The target is a HypC/HybG/HupF family hydrogenase formation chaperone from a Geodermatophilaceae bacterium.

Target sequence: MCLTVPGQILGLAPDSLGQVALVDVIGVSRRVNVGTLDDEQQVGPGDWILIHMGCALAKIDETEATRLLGSLTPGSHPGSSADPR

Starting nanobody, numbered sequentially rather than by an antibody scheme: QVQLQESGGGLVQAGGSLRLSCAASGRTLINYTRGWFRQAPGKEREFVAAISRSGSFTKYVDSVKGRFTISRDNSKNTVYLEMNSLKPEDTAVYYCGASQWRSVYMIGPSYYDYWGQGTQVTVSS

Folding the sequences together gives this model.
Amino acid sequence: MCLTVPGQILGLAPDSLGQVALVDVIGVSRRVNVGTLDDEQQVGPGDWILIHMGCALAKIDETEATRLLGSLTPGSHPGSSADPR
Amino acid sequence: QVQLQESGGGLVQAGGSLRLSCAASGRTLINYTRGWFRQAPGKEREFVAAISRSGSFTKYVDSVKGRFTISRDNSKNTVYLEMNSLKPEDTAVYYCGASQWRSVYMIGPSYYDYWGQGTQVTVSS
Repeated sequence: MCLTVPGQILGLAPDSLGQVALVDVIGVSRRVNVGTLDDEQQVGPGDWILIHMGCALAKIDETEATRLLGSLTPGSHPGSSADPR
Repeated sequence: QVQLQESGGGLVQAGGSLRLSCAASGRTLINYTRGWFRQAPGKEREFVAAISRSGSFTKYVDSVKGRFTISRDNSKNTVYLEMNSLKPEDTAVYYCGASQWRSVYMIGPSYYDYWGQGTQVTVSS
């Protein structure tokens, strides 16, 4: 039941001391704890992250984010010939 | 209330060295990216260097690479800029800043939330 979903960072939540980002998750702005990311995972506006249980797990690139979003959108099926080639 | 205070500026001969310090008070900034900027007379404020919250990642403007070293001591809530092989074009007011963004690659001044008052560095030839 715990989905891991990609999101695109929009900005930082006010008064969060950099711990919470505002993230676009499939068209919906969500608050995500980014304090969970390691120092090497340098994130800023427009960057993509993987989200699980309201926390950032990792920074991902746009190609991986697009692939994952394709598998989550209506009309897409895991392993479908929507041409994941 | 966050306050940043630079120190260590002054007059130095070309080829000389200075060490700038930036102490923070009112709130610990250990989870912030810390940076140095400079502004010469008649010019816009330019990025000099930034250091990640752990100190493991740094970014420098090309003109200071190999001459300047940024470091931080989180136990003292302080960031430093060691400036070696100084040149007259390094003459400027140096400002420290702190950013809530967790990336040294966010080099624009608009990404920085807190600023010091600046310290003058003058390099005579």

All structures and binding effects described here are computed, not measured.

Is R53->H + W101->H + M106->Y a gain, a loss or neutral for binding?

Prediction: A large loss. In the starting binder, R53 in CDR2 forms a salt bridge with target D39 and a hydrogen bond to the backbone of target L37. In CDR3, W101 lies against target I9, G11, L12, G44 and P45, and M106 shares the last two. The mutant cannot be placed reliably on the target, and no single replacement can be blamed. The starting design remains the template, the best design so far, from which each mutant is made.

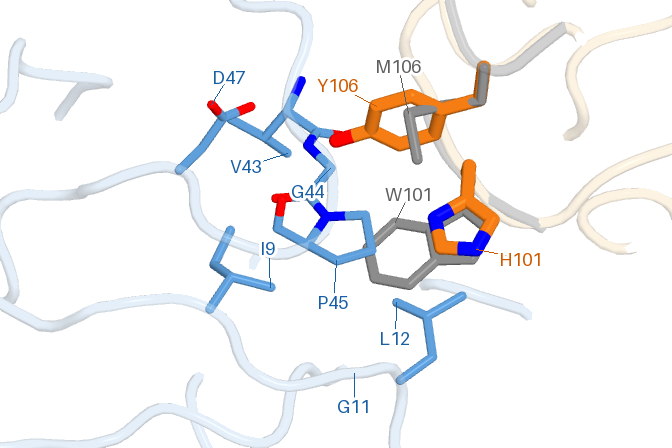
W101->H + M106->Y laid onto the template's pose near target I9, L12 and P45, with old side chains gray, new ones orange and target residues blue. Only one of the repeated predictions is pictured each time, with dashes for its possible hydrogen bonds; the text follows the consensus of the predictions, so the two can differ.

Does F57->I + Y105->L leave the binder's affinity intact?

Prediction: Yes, affinity is about the same. Binder position 57 shifts from target D39 and E40 to E40 and Q42, while position 105 loses its hold on Q42. New hydrogen bonds, from binder S56 to target D39 and from the binder's R102 backbone to target Q42, may compensate. Neither replacement is kept.

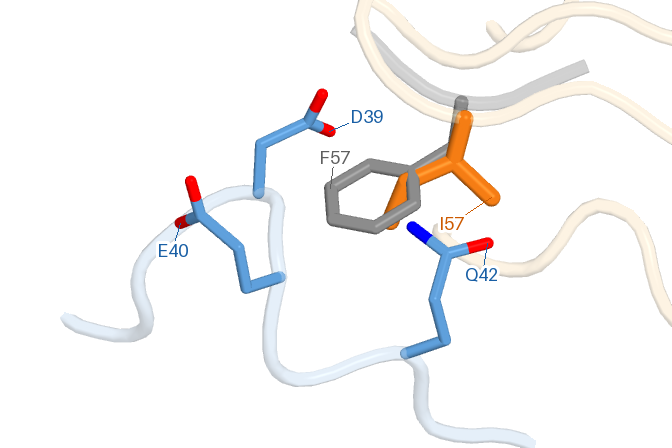
F57->I beside target D39, E40 and Q42.

Would dropping S54->K from the panel mean missing a better binder?

Prediction: No, it binds about the same. Lysine still rests against target D39 but lacks the serine's hydrogen bond. Binder S56 gains a hydrogen bond to D39 as binder R53 loses its salt bridge, so the added positive charge seems only to reshuffle the contacts. The template stays.

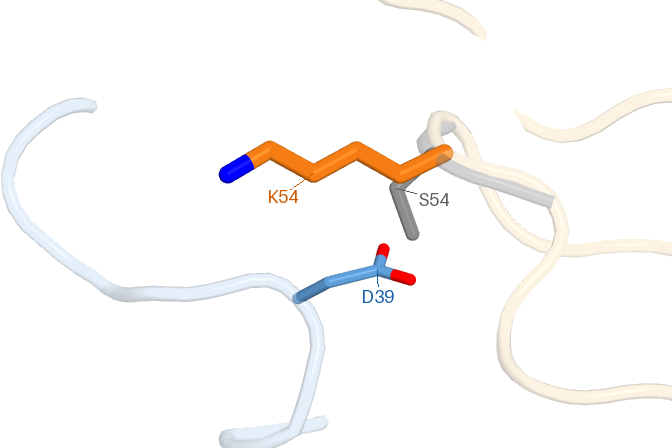
S54->K next to target D39.

Does M106->L do anything to binding at all?

Prediction: Yes, it strengthens it greatly. Both side chains at this CDR3 position sit against target G44 and P45, so the contacts alone do not explain the gain. Branched leucine is less flexible than methionine and may give up less freedom when it settles on this nonpolar patch. This mutant becomes the template.

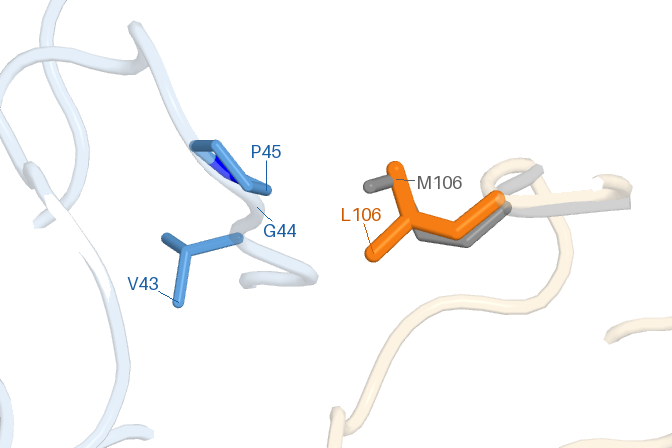
M106->L with target V43, G44 and P45.

Should S56->M + F57->L + R102->P be labelled a gain, a loss or neutral?

Prediction: A large loss. Binder position 56 only grazes target D39 either way, and L57 moves to target E40 and Q42. Binder R102 brushes the target loops, whereas P102 lies against target V43 and makes backbone hydrogen bonds with Q42 and V43. These contacts do not account for the loss, though proline might strain CDR3. The template is unchanged.

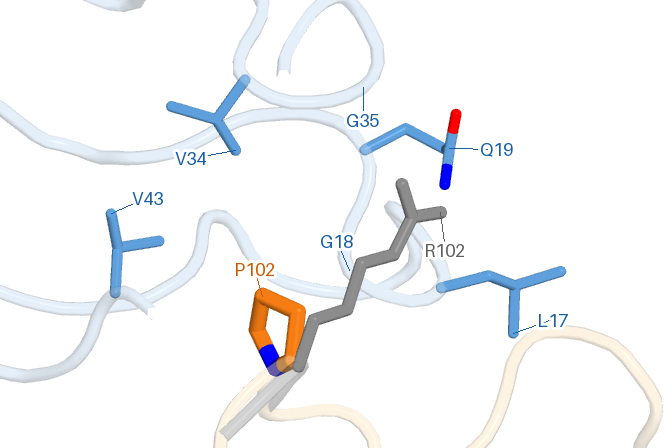
R102->P among target L17, G18, Q19, V34, G35 and V43.

Is affinity preserved with Y32->R?

Prediction: No, affinity drops sharply. Binder Y32 in CDR1 skims target L17, and the arginine finds no lasting partner. Binder R53 and Q100 lose hydrogen bonds to the backbones of target L37 and L17, respectively, while binder F57 and R102 gain contacts. On this template, the cost may be an indirect rearrangement. The mutant is set aside.

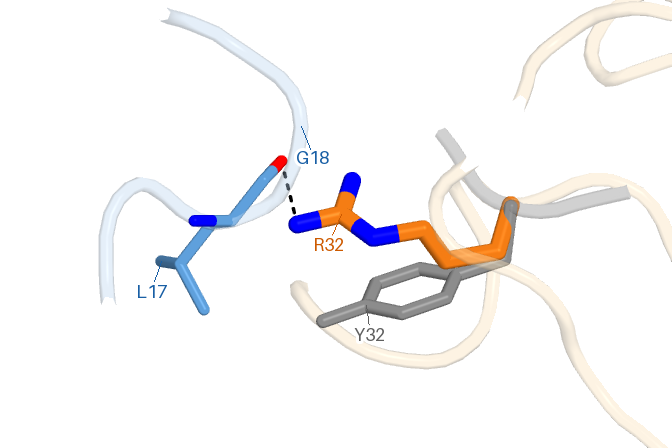
Y32->R near target L17 and G18.

If Y111->F is left out, is a better binder missed?

Prediction: No, binding is much the same. Either ring leans on target P45, which suggests that the tyrosine hydroxyl adds little at this CDR3 position. The template keeps Y111.

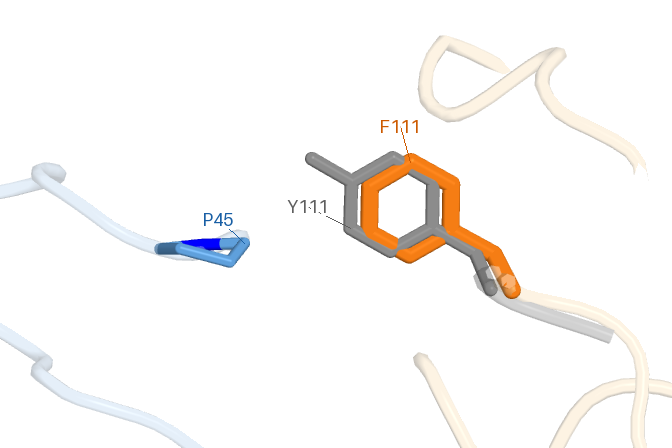
Y111->F beside target P45.

Does W101->L + R102->F + L106->F have any effect on binding?

Prediction: Yes, it weakens it severely. The template's W101 spans the target patch from I9 and L12 to P45, with binder L106 alongside and binder R102 lightly touching nearby loops. The mutant has no dependable bound arrangement. All the new side chains are hydrophobic, so nonpolar character alone appears insufficient here. None is carried forward.

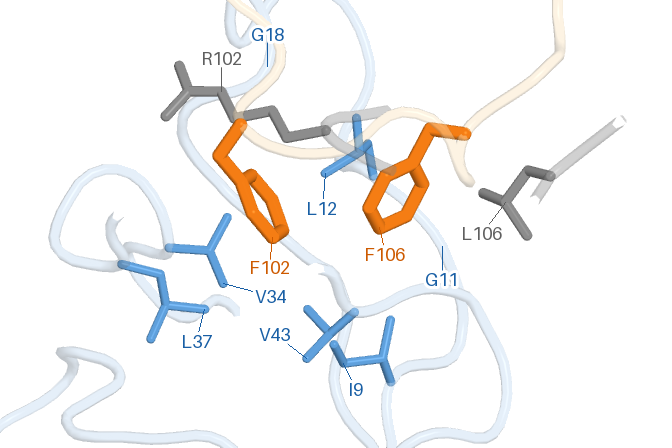
R102->F + L106->F with target I9, L12, V34, L37 and V43.

For binding, does S54->K + F57->I + Q100->L count as a gain, a loss or neutral?

Prediction: A gain. Binder position 100 trades hydrogen bonds to the backbones of target L17 and G18 for leucine packing against both. In CDR2, K54 bonds to target D39 through its backbone, S56 joins in through backbone and side chain, and I57 moves to target E40 and Q42. Both the nonpolar contact and the fuller network around D39 could help, but their effects are not separated. All three replacements enter the template.

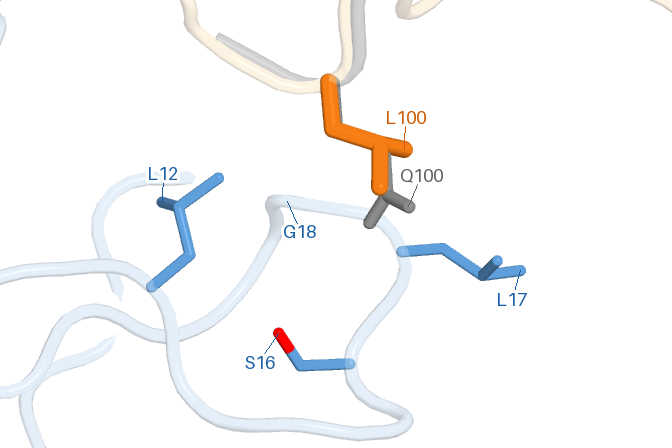
Q100->L near target L12, S16, L17 and G18.

Does Y32->P + S52->K + R53->S leave affinity intact?

Prediction: No, affinity falls steeply. Binder S53 hardly reaches target D39, giving up the arginine's salt bridge and hydrogen bonds. Binder K52 bonds to the D39 backbone, but binder S56 lets go of that residue, and P32 in CDR1 has no stable contact. Disruption of the CDR2 network is a plausible cause. The template stands.

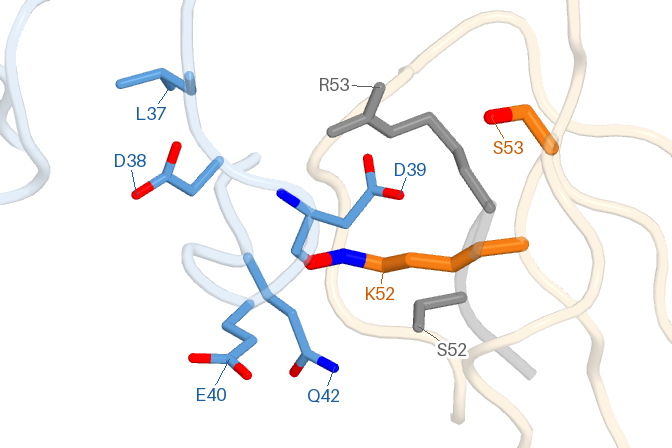
S52->K + R53->S with target L37, D38, D39, E40 and Q42.

Would skipping I57->Y + Y111->N mean overlooking a better binder?

Prediction: No, binding declines. Binder Y57 covers target D39 and E40, as the original phenylalanine does, and leaves Q42. Binder N111 loses the faint contact with target P45, and binder R102 loses its hydrogen bond to the target G18 backbone. Either replacement could be responsible, and neither is kept.

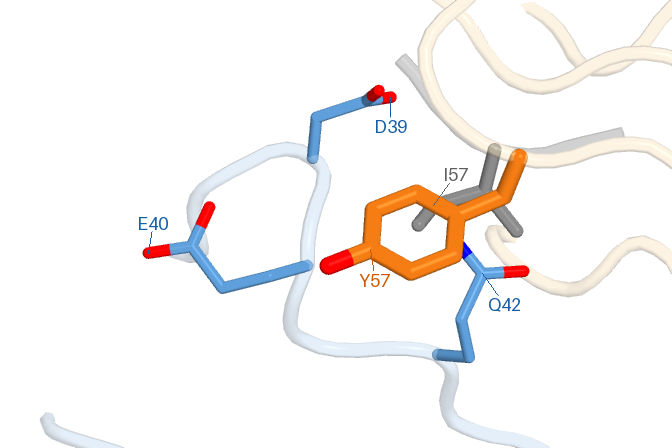
I57->Y beside target D39, E40 and Q42.

Does S52->D + R53->F + Y105->W change binding at all?

Prediction: Yes, it weakens it greatly. Binder positions 52, 53, 54 and 56 all lose hydrogen bonds to target D39. Adding a negative charge and removing a positive one probably suits this acidic loop poorly. Binder W105 gains a hydrogen bond to target Q42 and binder R102 takes over the salt bridge to D39, apparently without making up the difference. The template stays.

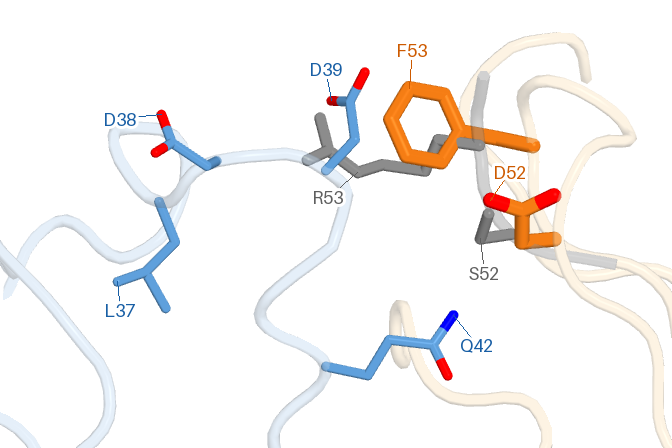
S52->D + R53->F near target L37, D38, D39 and Q42.

Is S52->Y + K54->D + L100->Q a gain, a loss or neutral?

Prediction: A large loss. In the template, S52 and K54 hold target D39, and L100 rests on target L17 and G18. The mutant's placement is too uncertain to read new contacts. A bulky ring and a like charge near D39 may both interfere, and the return to glutamine cannot be judged separately. Nothing is carried forward.

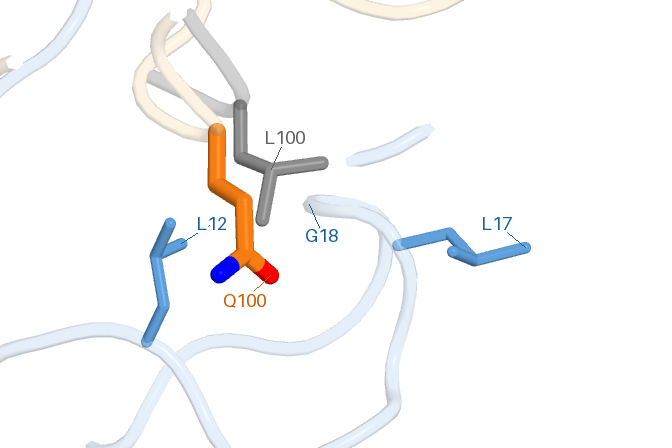
L100->Q with target L12, L17 and G18.

Does the binder keep its affinity with W101->H?

Prediction: No, affinity drops sharply. Tryptophan bridges the target's strand residues I9, G11 and L12 and its loop residues G44 and P45. With histidine, no reliable complex emerges. This lone replacement isolates the importance of binder W101, and the smaller, more polar ring probably cannot cover the same nonpolar surface. The template retains W101.

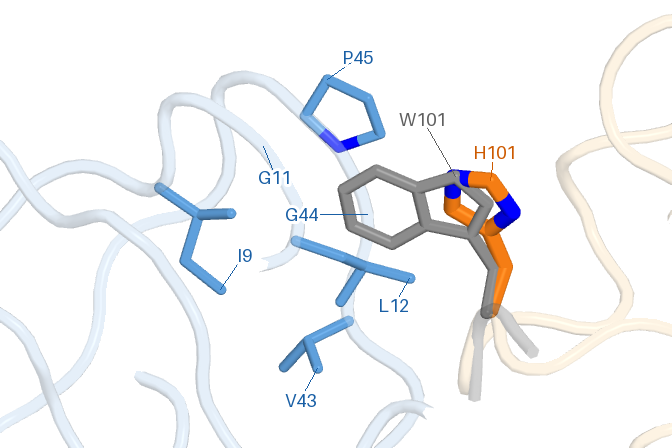
W101->H laid onto the template's pose, with target I9, G11, L12, V43, G44 and P45.

Would removing S52->K + L100->H from the panel cost a better binder?

Prediction: No, binding declines steeply. The replacements remove the serine that bonds to target D39 and the leucine that meets target L17 and G18. No trustworthy bound structure shows what takes their place. Crowding at binder position 52 is possible, but histidine may also contribute. The template is unchanged.

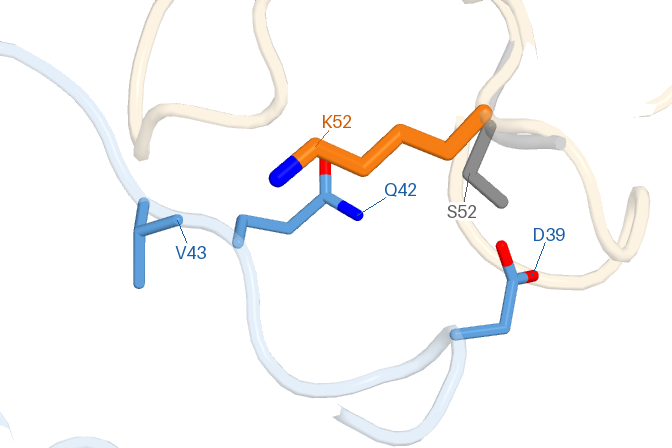
S52->K laid onto the template's pose near target D39, Q42 and V43.

Does R53->K + G55->Y + R102->L do anything to binding?

Prediction: Yes, it weakens it greatly. Binder K53 keeps the charge and hydrogen bonds but not the salt bridge to target D39, while binder Y55 retains the glycine's backbone bond to D39. Binder L102 gives up hydrogen bonds to target G18, Q19 and V43 for a backbone bond to Q42. The arginines' reach and polar tips may matter, though neither is tested alone. The template stands.

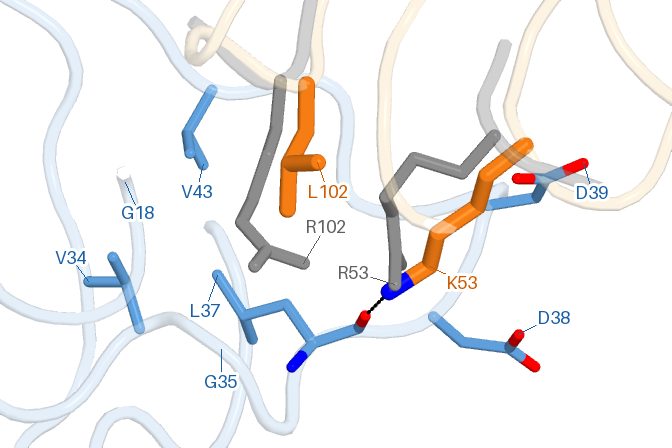
R53->K + R102->L among target G18, V34, L37, D39 and V43.

Which label fits S52->F: gain, loss or neutral?

Prediction: Loss, and a large one. The ring presses against target D39 and Q42 but cannot supply the serine's hydrogen bond. Binder R53 and K54 also lose their backbone bonds to D39. A small hydroxyl side chain seems to let CDR2 close around the aspartate, consistent with every other mutant at this position. The template keeps S52.

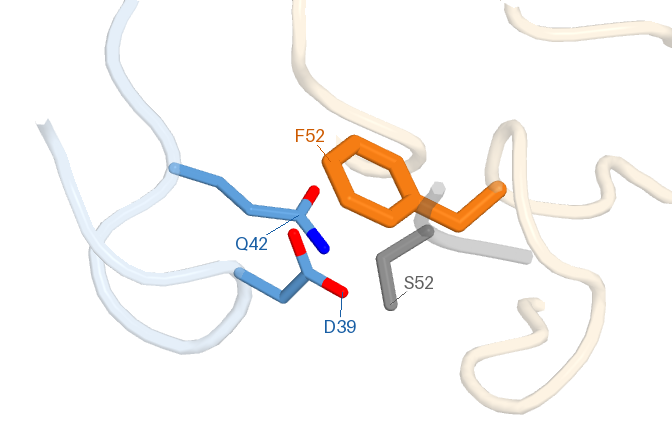
S52->F beside target D39 and Q42.

Does Y32->R + I57->V leave affinity where it is?

Prediction: No, affinity increases. Binder R32 hydrogen-bonds to the backbone of target L17, which tyrosine only skims, and the smaller V57 still meets target E40 and Q42. Binder R102, V104 and L106 add packing, although binder R53 loses its salt bridge. Y32->R alone is a large predicted loss on an earlier template, so its effect may depend on V57 or on intervening replacements such as Q100->L. This mutant becomes the template.

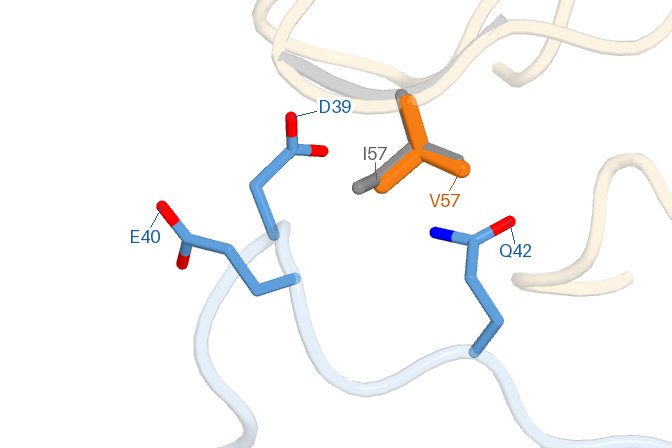
I57->V with target D39, E40 and Q42.

The best design overall carries Y32->R + S54->K + F57->V + Q100->L + M106->L. Its interface is modelled with confidence, and it is predicted to bind far better than the starting nanobody.

Final sequence: QVQLQESGGGLVQAGGSLRLSCAASGRTLINRTRGWFRQAPGKEREFVAAISRKGSVTKYVDSVKGRFTISRDNSKNTVYLEMNSLKPEDTAVYYCGASLWRSVYLIGPSYYDYWGQGTQVTVSS

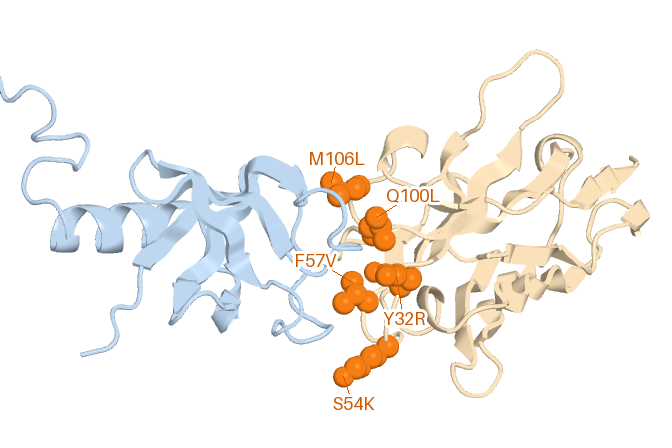
The final complex, with the target pale blue, the binder pale orange and side chains that differ from the start as orange spheres.

The predictions favor a binder that covers the target's nonpolar patch with CDR3 and surrounds target D39 with CDR2. In CDR3, they favor the broad ring of W101 across target I9, G11, L12, G44 and P45, with leucine rather than methionine at binder position 106. Binder L100 lies against target L17, binder R102 reaches target Q19 and V43, and binder residues 103 to 105 gather around target Q42.

In CDR2, the predictions favor a small hydrogen-bonding serine at 52, with the backbone of residues 53 to 56 cradling target D39. Arginine is the safest choice at binder position 53, although it is never replaced alone and the best design lacks its salt bridge. A branched aliphatic residue at binder position 57, against target E40 and Q42, accompanies predicted gains. Arginine at binder position 32 is favored only in a setting where it reaches the target L17 backbone.

The predictions argue against shrinking binder W101 and against bulk at binder position 52. Less certainly, because these replacements only occur alongside others, they also argue against replacing binder R102 or placing acidic side chains near target D39.